# A nanobody against a YlxR family protein: substitutions at a mixed greasy and polar site

The target is a YlxR family protein from Mycoplasmatota, and the binder is a nanobody of 113 residues. Both the structures and the outcomes below are computed by a structure prediction model, not measured, and may not reflect real binding.

Target sequence: MKNEINYTRKCIATNQIVPINQLVRFDFVRSTNTVTLDLQKDKKGRGAYFIPATKNWELICKSRALNRTFKANISKETYEELFKQLQEVLHEQEK

Starting nanobody: EVQLVESGGGVVQPGGSLRLSCVASRIIDTNNFMAWYRQTPGNQRDWLATILGIDIIAYADSVKGRFTVSRDNAKNTVYLQMNSLRPEDTALYYCRDVTNNYWGQGTLVTVSS

Predicted structure:
Amino acid sequence: MKNEINYTRKCIATNQIVPINQLVRFDFVRSTNTVTLDLQKDKKGRGAYFIPATKNWELICKSRALNRTFKANISKETYEELFKQLQEVLHEQEK
Amino acid sequence: EVQLVESGGGVVQPGGSLRLSCVASRIIDTNNFMAWYRQTPGNQRDWLATILGIDIIAYADSVKGRFTVSRDNAKNTVYLQMNSLRPEDTALYYCRDVTNNYWGQGTLVTVSS
Repeated sequence: MKNEINYTRKCIATNQIVPINQLVRFDFVRSTNTVTLDLQKDKKGRGAYFIPATKNWELICKSRALNRTFKANISKETYEELFKQLQEVLHEQEK
Repeated sequence: EVQLVESGGGVVQPGGSLRLSCVASRIIDTNNFMAWYRQTPGNQRDWLATILGIDIIAYADSVKGRFTVSRDNAKNTVYLQMNSLRPEDTALYYCRDVTNNYWGQGTLVTVSS
């Protein structure tokens, strides 16, 4: 039997609880205070999840939802870098 | 294994419109990156657009303003709406599940008078 199951998580933007296949994951490593985009959902840090939509990302930024979720000082520059990483993935298909 | 099937290609006059569809054999997760490409003979595939979730979209400059990507999760389908078509848009059009690296076989669009 596989250990891989389809489970649910809360979207930190909307507080909706939805299946994991509807969510994008960010990974937090406390020892380095680092947040990264985790597209494959295979990183080992603390997870935060959101339903991928523009309005949800705007809500996350305005409310500093990552700071609350991770109980950590996550800078405004980190939020900007995360969205830039997402945009880069969208455009990296170019070449 | 997911199979992707493009459809909606055909012959259209310059200035016309077409809507391409990409249907997956299994449900396309909304967190998967789905993209459209096109290819002319002897050239590399050109990226056109990528969609994540409902509305997180990027477009190549060459098609921005003329092409629109959307998806219908209930039908497990991603669309490419092509407007103001030009002869240089003539190509074989492919969809791709970027997250899992699956490609469709393509649908031919010919823009000719």

Residues are numbered sequentially along each chain as shown. The site on the target poses a mixed chemical problem. L39, P52, A53, V89 and L90 offer small greasy surfaces, while N21, T54 and Q93 offer polar side chains, and stretches of exposed backbone want hydrogen-bonding partners. A binder has to cover the first without leaving the others unsatisfied.

The starting nanobody meets this mostly with CDR1 and CDR2. In CDR1, F33 lies against the target's L39, V89 and L90. In CDR2, L52 and I56 cover the loop around P52, and D55 hydrogen-bonds to T54. Framework residue W47 and CDR3 residue R96 reach the helix that carries Q93.

## 1. I56V

I56 sits in CDR2, where its side chain rests against the target's P52 and A53. The substitution keeps the residue greasy but makes it shorter.

V56 is predicted to destabilize the complex strongly, so the parent sequence remains the starting design. The model finds no placement it trusts, which leaves no new contacts to read. One possible reason is that the smaller side chain covers less of the P52 and A53 surface.

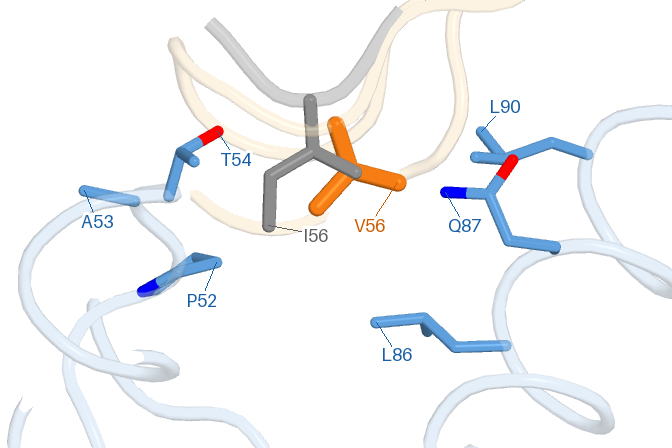
I56V laid onto the earlier design's pose, near target residues P52, A53 and T54, with the old side chain gray, the new one orange and the target blue. Only one of the repeated predictions is pictured each time, with dashes for its possible hydrogen bonds; the text counts only contacts that most of the models share.

## 2. F33W/L52N

This round changes two greasy residues. F33 in CDR1 covers the target's L39, V89 and L90, and L52 in CDR2 touches V24 and P52. The first becomes a larger aromatic, the second a polar amide.

The pair ranks far lower than the parent sequence and is dropped. The nanobody takes up a different pose, in which W33 meets T54, W57, F83, Q87 and L90 and hydrogen-bonds to E58, while N52 lies against E58 and F83. Placing a polar side chain where L52 met greasy surface may contribute, but the round cannot separate the two substitutions.

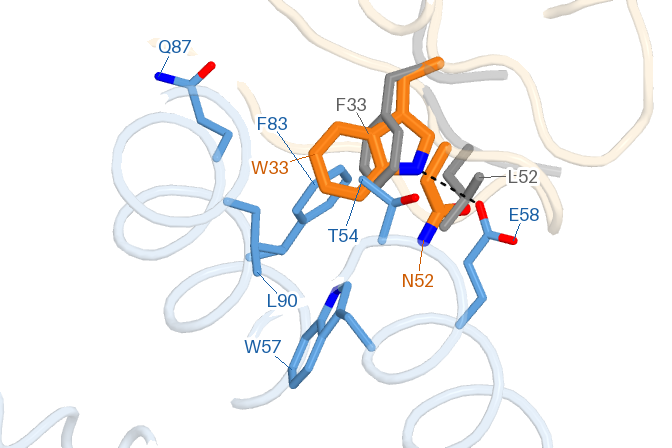
F33W/L52N, with the old binder laid onto the new pose, near target residues T54, W57, E58, F83, Q87 and L90.

## 3. D55E/I56M/A58G

Three CDR2 positions change together. D55 hydrogen-bonds to T54 through both that residue's side chain and its backbone, I56 covers P52 and A53, and A58 touches L90 and H91. E55 keeps the negative charge on a longer side chain, M56 is longer and more flexible, and G58 has no side chain beyond a hydrogen.

The triple variant falls far behind in the prediction, and the parent sequence stands. With no confident placement for any of the three residues, the contacts cannot say which substitution is responsible.

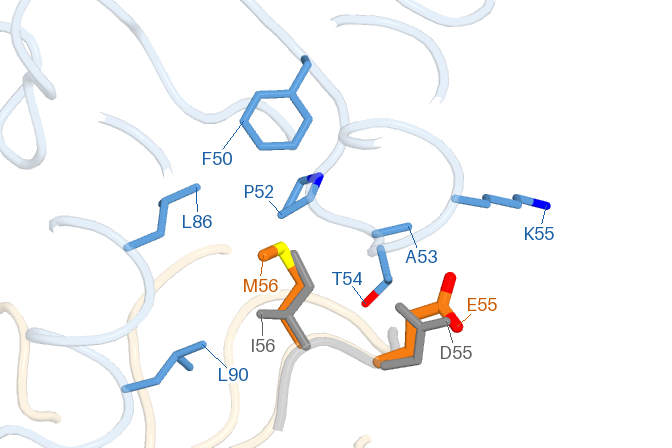
I56M and D55E from this round, near target residues F50, P52, A53 and T54.

## 4. I56M

Here M56 is tried alone, replacing the I56 that covers the target's P52 and A53.

This substitution is predicted to stabilize the complex, and it is carried forward. M56 keeps both contacts and adds F50, probably because its longer side chain reaches further across the greasy surface. The pose shifts, and some CDR1 contacts are lost, including the hydrogen bond from N31 to the backbone of L23. The result also places the trouble in round 3 with D55E, A58G or their combination with M56, not with M56 by itself.

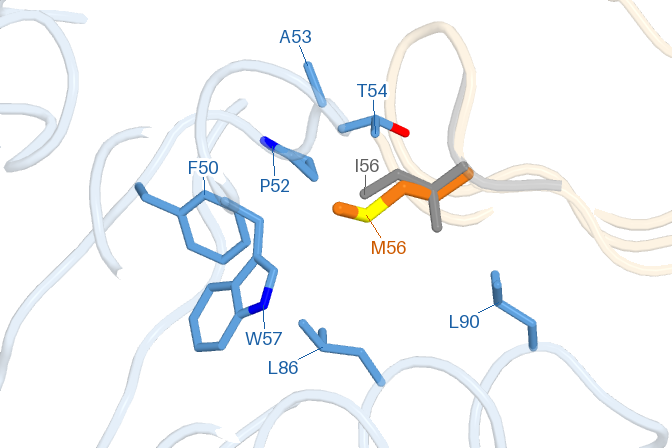
I56M near target residues F50, P52, A53 and T54.

## 5. D55S

D55, in CDR2, hydrogen-bonds to the side chain and backbone of the target's T54. Serine is also polar, but it is smaller and uncharged.

D55S is expected to reduce affinity severely, and the parent sequence keeps D55. The model offers no reliable placement for S55. A likely reading is that a small hydroxyl cannot stand in for the acidic group beside T54.

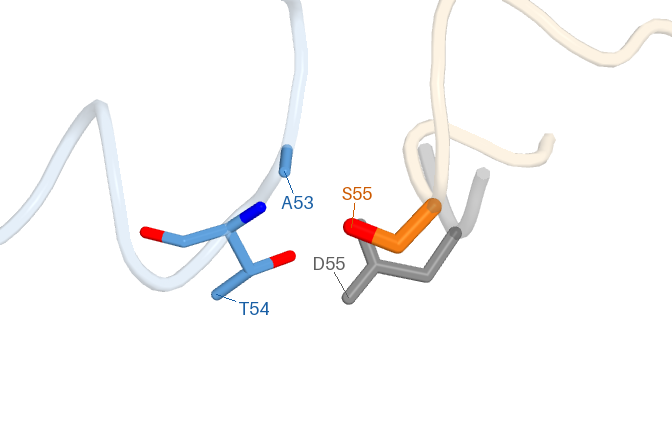
D55S laid onto the earlier design's pose, near target residues A53 and T54.

## 6. T50V/L52N

T50 and L52 are neighbors in CDR2. The T50 side chain hydrogen-bonds to the backbone of the target's L90 and also touches that residue, while L52 rests against V24 and P52. V50 gives up a hydroxyl, and N52 gives up a greasy side chain.

Together they come out far behind the parent sequence, which is unchanged. Neither new residue has a trustworthy pose. Both substitutions exchange polar for greasy character, or the reverse, and the round does not show which matters more.

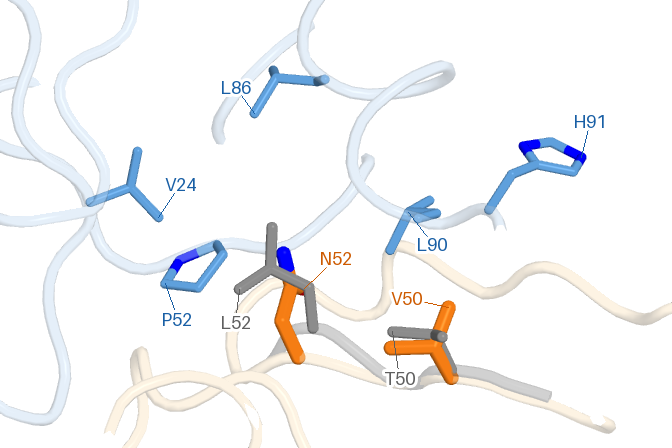
T50V/L52N laid onto the earlier design's pose, near target residues V24, P52, L86, L90 and H91.

## 7. N100I

N100 lies in CDR3 and has no steady contact with the target. The substitution replaces a polar side chain with a greasy one.

The prediction barely moves, and the parent sequence is kept. I100 finds no steady partner on the target either, which fits the lack of effect.

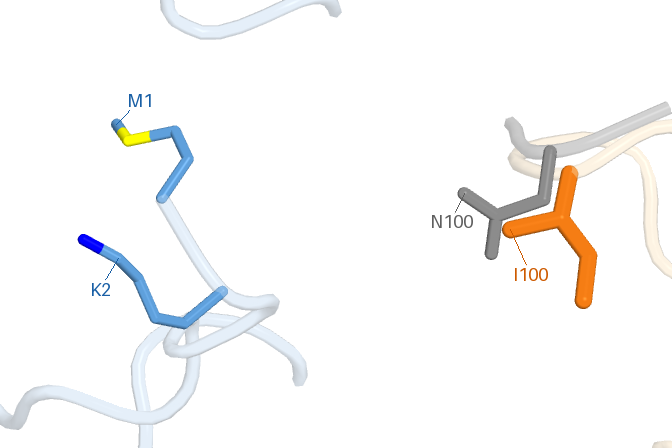
N100I, with target residues M1 and K2 drawn.

## 8. T30I/N32Y

Both positions are in CDR1. T30 hydrogen-bonds to the target's N21 through its own backbone. The N32 side chain hydrogen-bonds to the backbone of N21 and Q22, and also touches Q22 and P52.

The pair ranks higher than the parent sequence and is carried forward. I30 keeps only a marginal contact with N21. Y32, by contrast, spreads over N21, Q22, L23, V24, L39 and P52, and its side chain hydrogen-bonds to the backbone of L39. A large aromatic ring with a polar hydroxyl plausibly suits this mixed surface, although the two substitutions are not separated here.

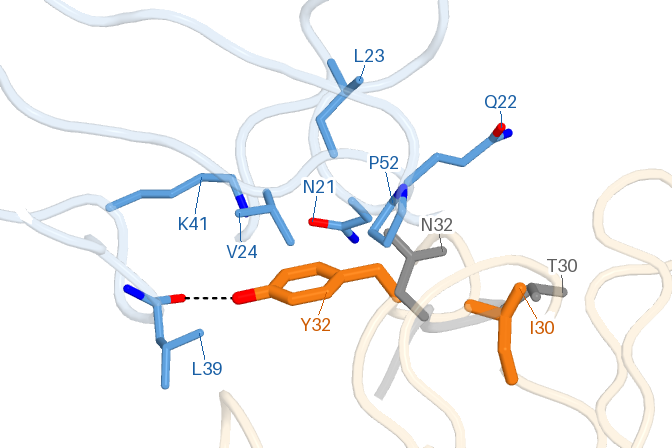
T30I/N32Y near target residues N21, Q22, L23, V24, L39 and P52.

## 9. G53L

G53 is in CDR2 and only grazes the target's P52. Leucine adds a sizeable greasy side chain.

L53 is predicted to destabilize the complex by a wide margin, and the parent sequence retains G53. The new side chain does gain contacts, with Q22, I51 and P52. Meanwhile D29 loses its contact with N21, Y32 loses L39 and I54 loses I51. The added bulk may disturb better-placed neighbors.

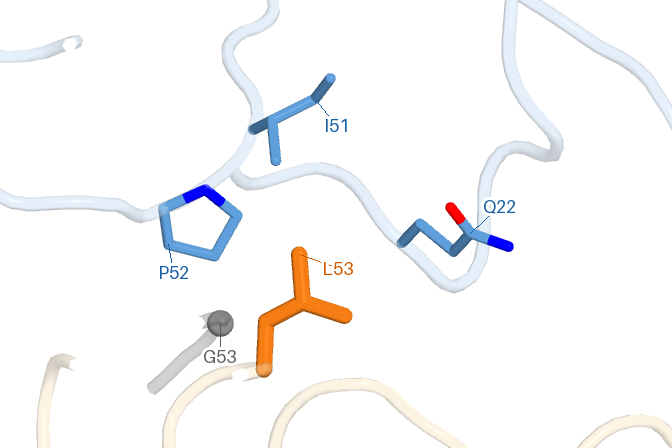
G53L near target residues Q22, I51 and P52.

## 10. Y32F/V98I

Y32 in CDR1 covers a broad patch of the target from N21 to V24, along with L39 and P52, and its side chain hydrogen-bonds to the backbone of L39. V98 in CDR3 has no steady contact. F32 keeps the ring but loses the hydroxyl, and I98 is slightly larger.

The double variant comes out behind in the prediction, so it is set aside. F32 touches only Q22 and P52, while I98 gains Q93. The lost hydroxyl is a reasonable suspect, since F32 cannot make the side-chain hydrogen bond to L39, but V98I changes at the same time.

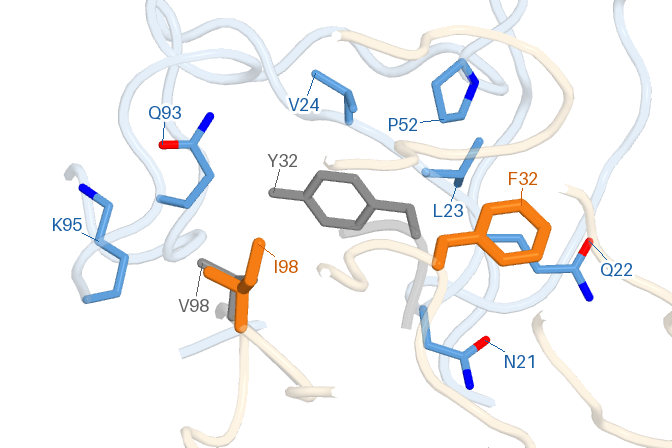
Y32F/V98I near target residues N21, Q22, L23, V24, P52 and Q93.

## 11. I27L/D29S/F33Y

Three CDR1 residues change. I27 has only a slight contact with the target's N6, D29 touches N21 and hydrogen-bonds to it through its backbone, and F33 lies against V89.

The triple variant is expected to enhance affinity, and it becomes the parent sequence. The backbone of L27 now hydrogen-bonds to N6. S29 keeps the backbone hydrogen bond to N21 and touches P19. Y33 stays against V89 while hydrogen-bonding to that residue's backbone and to Q93. The added hydroxyl at position 33 offers a simple explanation for these last bonds, but the gain belongs to the set. It comes despite the loss of the T50 hydrogen bond to L90.

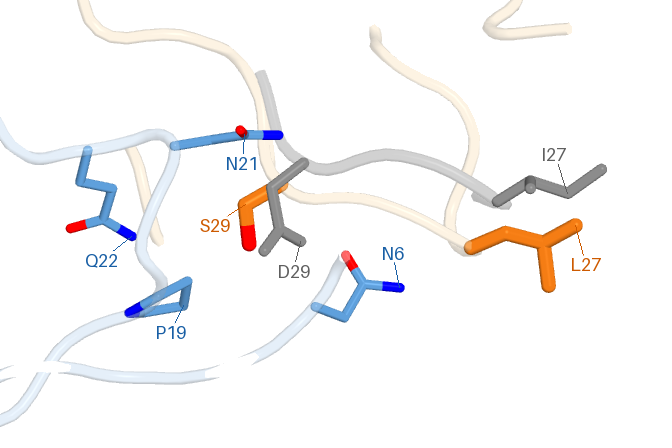
I27L and D29S from this round, near target residues N6, P19, N21 and Q22.

## 12. D55L

D55 still hydrogen-bonds to the target's T54, through side chain and backbone, and now also touches A53. Leucine is of similar size but greasy.

D55L ranks far lower, and the parent sequence holds. The model cannot place L55 with confidence. The probable cause is that a greasy side chain cannot replace the hydrogen bonds to T54.

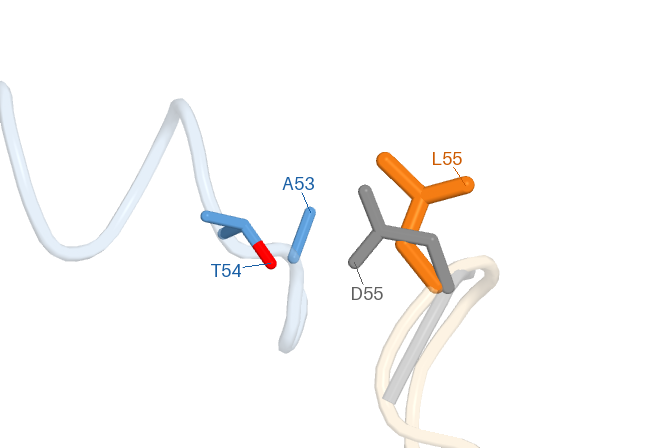
D55L laid onto the earlier design's pose, near target residues A53 and T54.

## 13. Y32N

This substitution returns position 32 to its original asparagine, with the other accepted changes in place. Y32 touches the target's Q22, L23, V24 and P52, and its side chain hydrogen-bonds to the backbone of L39.

N32 is predicted to destabilize the complex, so Y32 stays. The smaller residue hydrogen-bonds to the backbone of N21 and L23 but touches only Q22 and P52. Its lower coverage of the greasy surface probably outweighs those polar contacts. Because Y32N is tested alone, it supports tyrosine at this position in the current parent sequence.

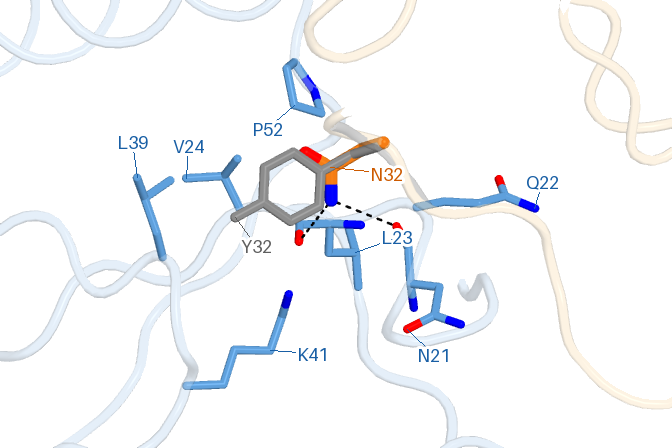
Y32N near target residues N21, Q22, L23, V24, L39 and P52.

## 14. D55I

The same D55, bonded to the target's T54 and resting on A53, is replaced by a branched greasy residue.

In the prediction I55 falls far behind, and the substitution is not kept. Again there is no dependable pose. As with leucine, the loss of a charged, polar partner for T54 is the likeliest explanation.

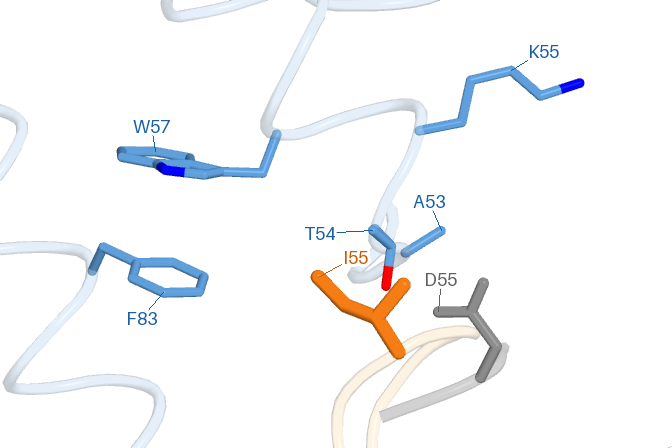
D55I laid onto the earlier design's pose, near target residues A53 and T54.

## 15. D55V

Valine is closer to aspartate in size, but it has neither the charge nor the hydrogen-bonding ability that D55 uses at the target's T54.

D55V is expected to reduce affinity sharply, leaving the parent sequence as it is. V55 has no confident placement. A side chain of modest size does not rescue the position, which suggests that polarity matters more here than bulk.

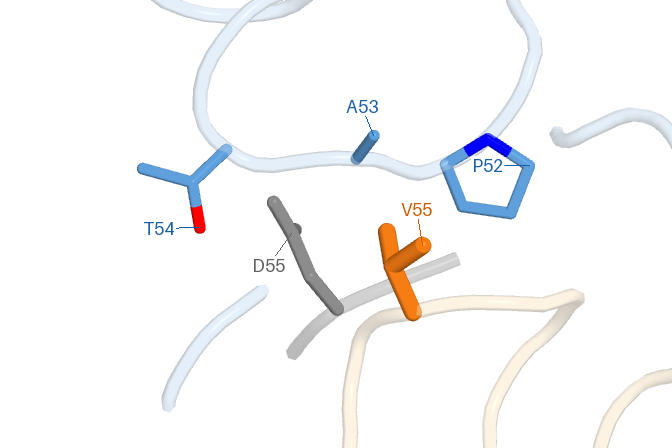
D55V near target residues P52, A53 and T54.

## 16. L27I/I54P

L27 in CDR1 hydrogen-bonds to the target's N6 through its backbone. I54 in CDR2 touches I51 and A53 and shares a backbone-to-backbone hydrogen bond with P52. The round restores isoleucine at 27 and introduces proline at 54.

The pair ranks lower than the parent sequence and is discarded. I27 has no steady contact, and P54 keeps only A53. Proline has no backbone NH to offer, which may explain the lost bond to P52, but the share owed to each substitution is unknown.

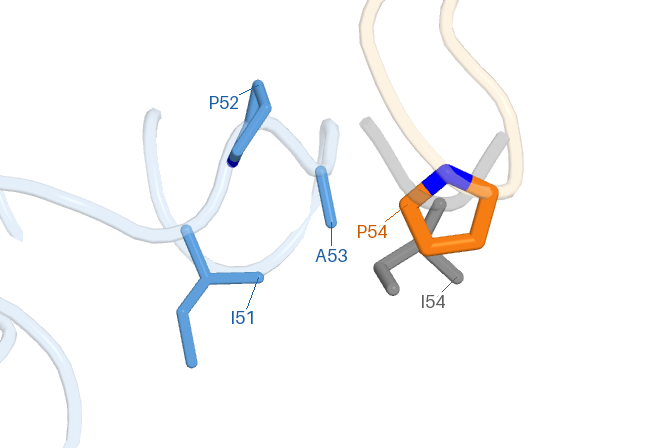
I54P from this round, near target residues I51, P52 and A53.

## 17. I28L

I28, in CDR1, rests against the target's I5. Leucine has the same size and greasy character, with a different branching.

The outcome is essentially level, and the parent sequence keeps I28. L28 loses I5 and makes only a faint contact with N21, so the contact with I5 appears to count for little in the prediction.

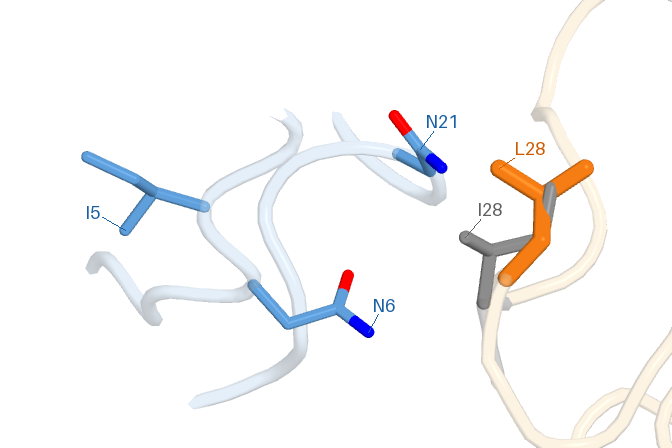
I28L near target residues I5, N6 and N21.

## 18. T99I

T99, in CDR3, hydrogen-bonds to the target's Q40 through its backbone. Isoleucine trades the hydroxyl for more greasy surface.

There is no meaningful change in rank, and T99 is retained. I99 keeps the backbone bond and adds a contact with L39. That the bond does not depend on the side chain may help explain the tolerance, though the extra contact brings no visible benefit.

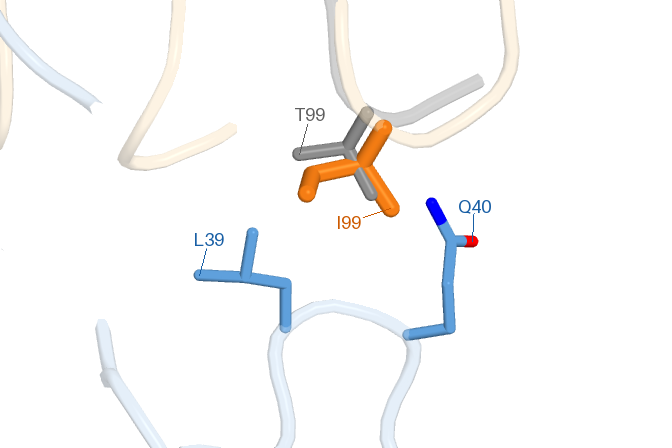
T99I near target residues L39 and Q40.

## What this target wants from a binder

The best design overall is the parent sequence from round 11, which carries I27L, D29S, T30I, N32Y, F33Y and I56M. It ranks far above the starting nanobody, and its predicted interface is confident.

Final nanobody: EVQLVESGGGVVQPGGSLRLSCVASRLISINYYMAWYRQTPGNQRDWLATILGIDMIAYADSVKGRFTVSRDNAKNTVYLQMNSLRPEDTALYYCRDVTNNYWGQGTLVTVSS

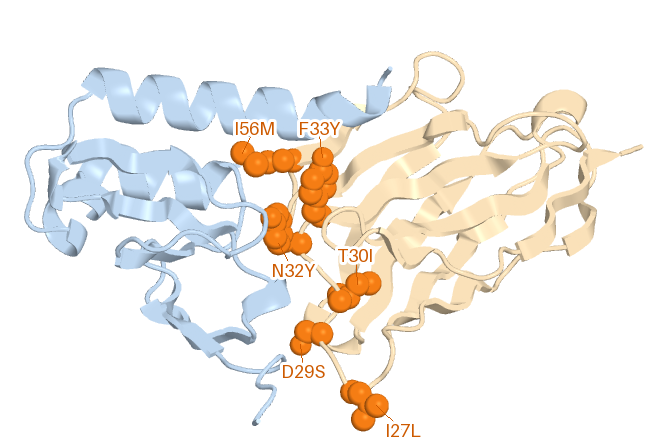
The whole final complex, with the target pale blue, the binder pale orange and the side chains that differ from the start shown as orange spheres.

The predictions favor a binder whose CDR2 grips the target's loop from I51 to T54 while CDR1 covers the surface from N21 to V24 and reaches V89 and Q93.

Position 55 gives the clearest lesson. It wants aspartate beside T54: serine, leucine, isoleucine and valine each fail alone, and glutamate fails in a combination. Next to it, position 56 wants a long, flexible greasy side chain, with methionine ahead of isoleucine and valine far behind. Position 53 favors glycine, since leucine there costs more than its new contacts return.

In CDR1, position 32 favors tyrosine, which combines broad coverage with a hydroxyl. Asparagine is worse when tested alone, and phenylalanine is worse alongside V98I. Tyrosine at 33 also looks suitable, greasy enough for V89 and polar enough for Q93, but its benefit is not separated from those of L27 and S29.

Other advice is more tentative. Keeping L52 greasy is sensible, as asparagine appears there only in two failed pairs. Avoiding proline at 54 is prudent, though it was tried only with L27I. Positions 28, 99 and 100 tolerate the single changes tried, so they offer little leverage in these predictions. W47, Y37 and R96 contact the Q93 region throughout the start and final designs, but they are never varied, so their importance remains untested.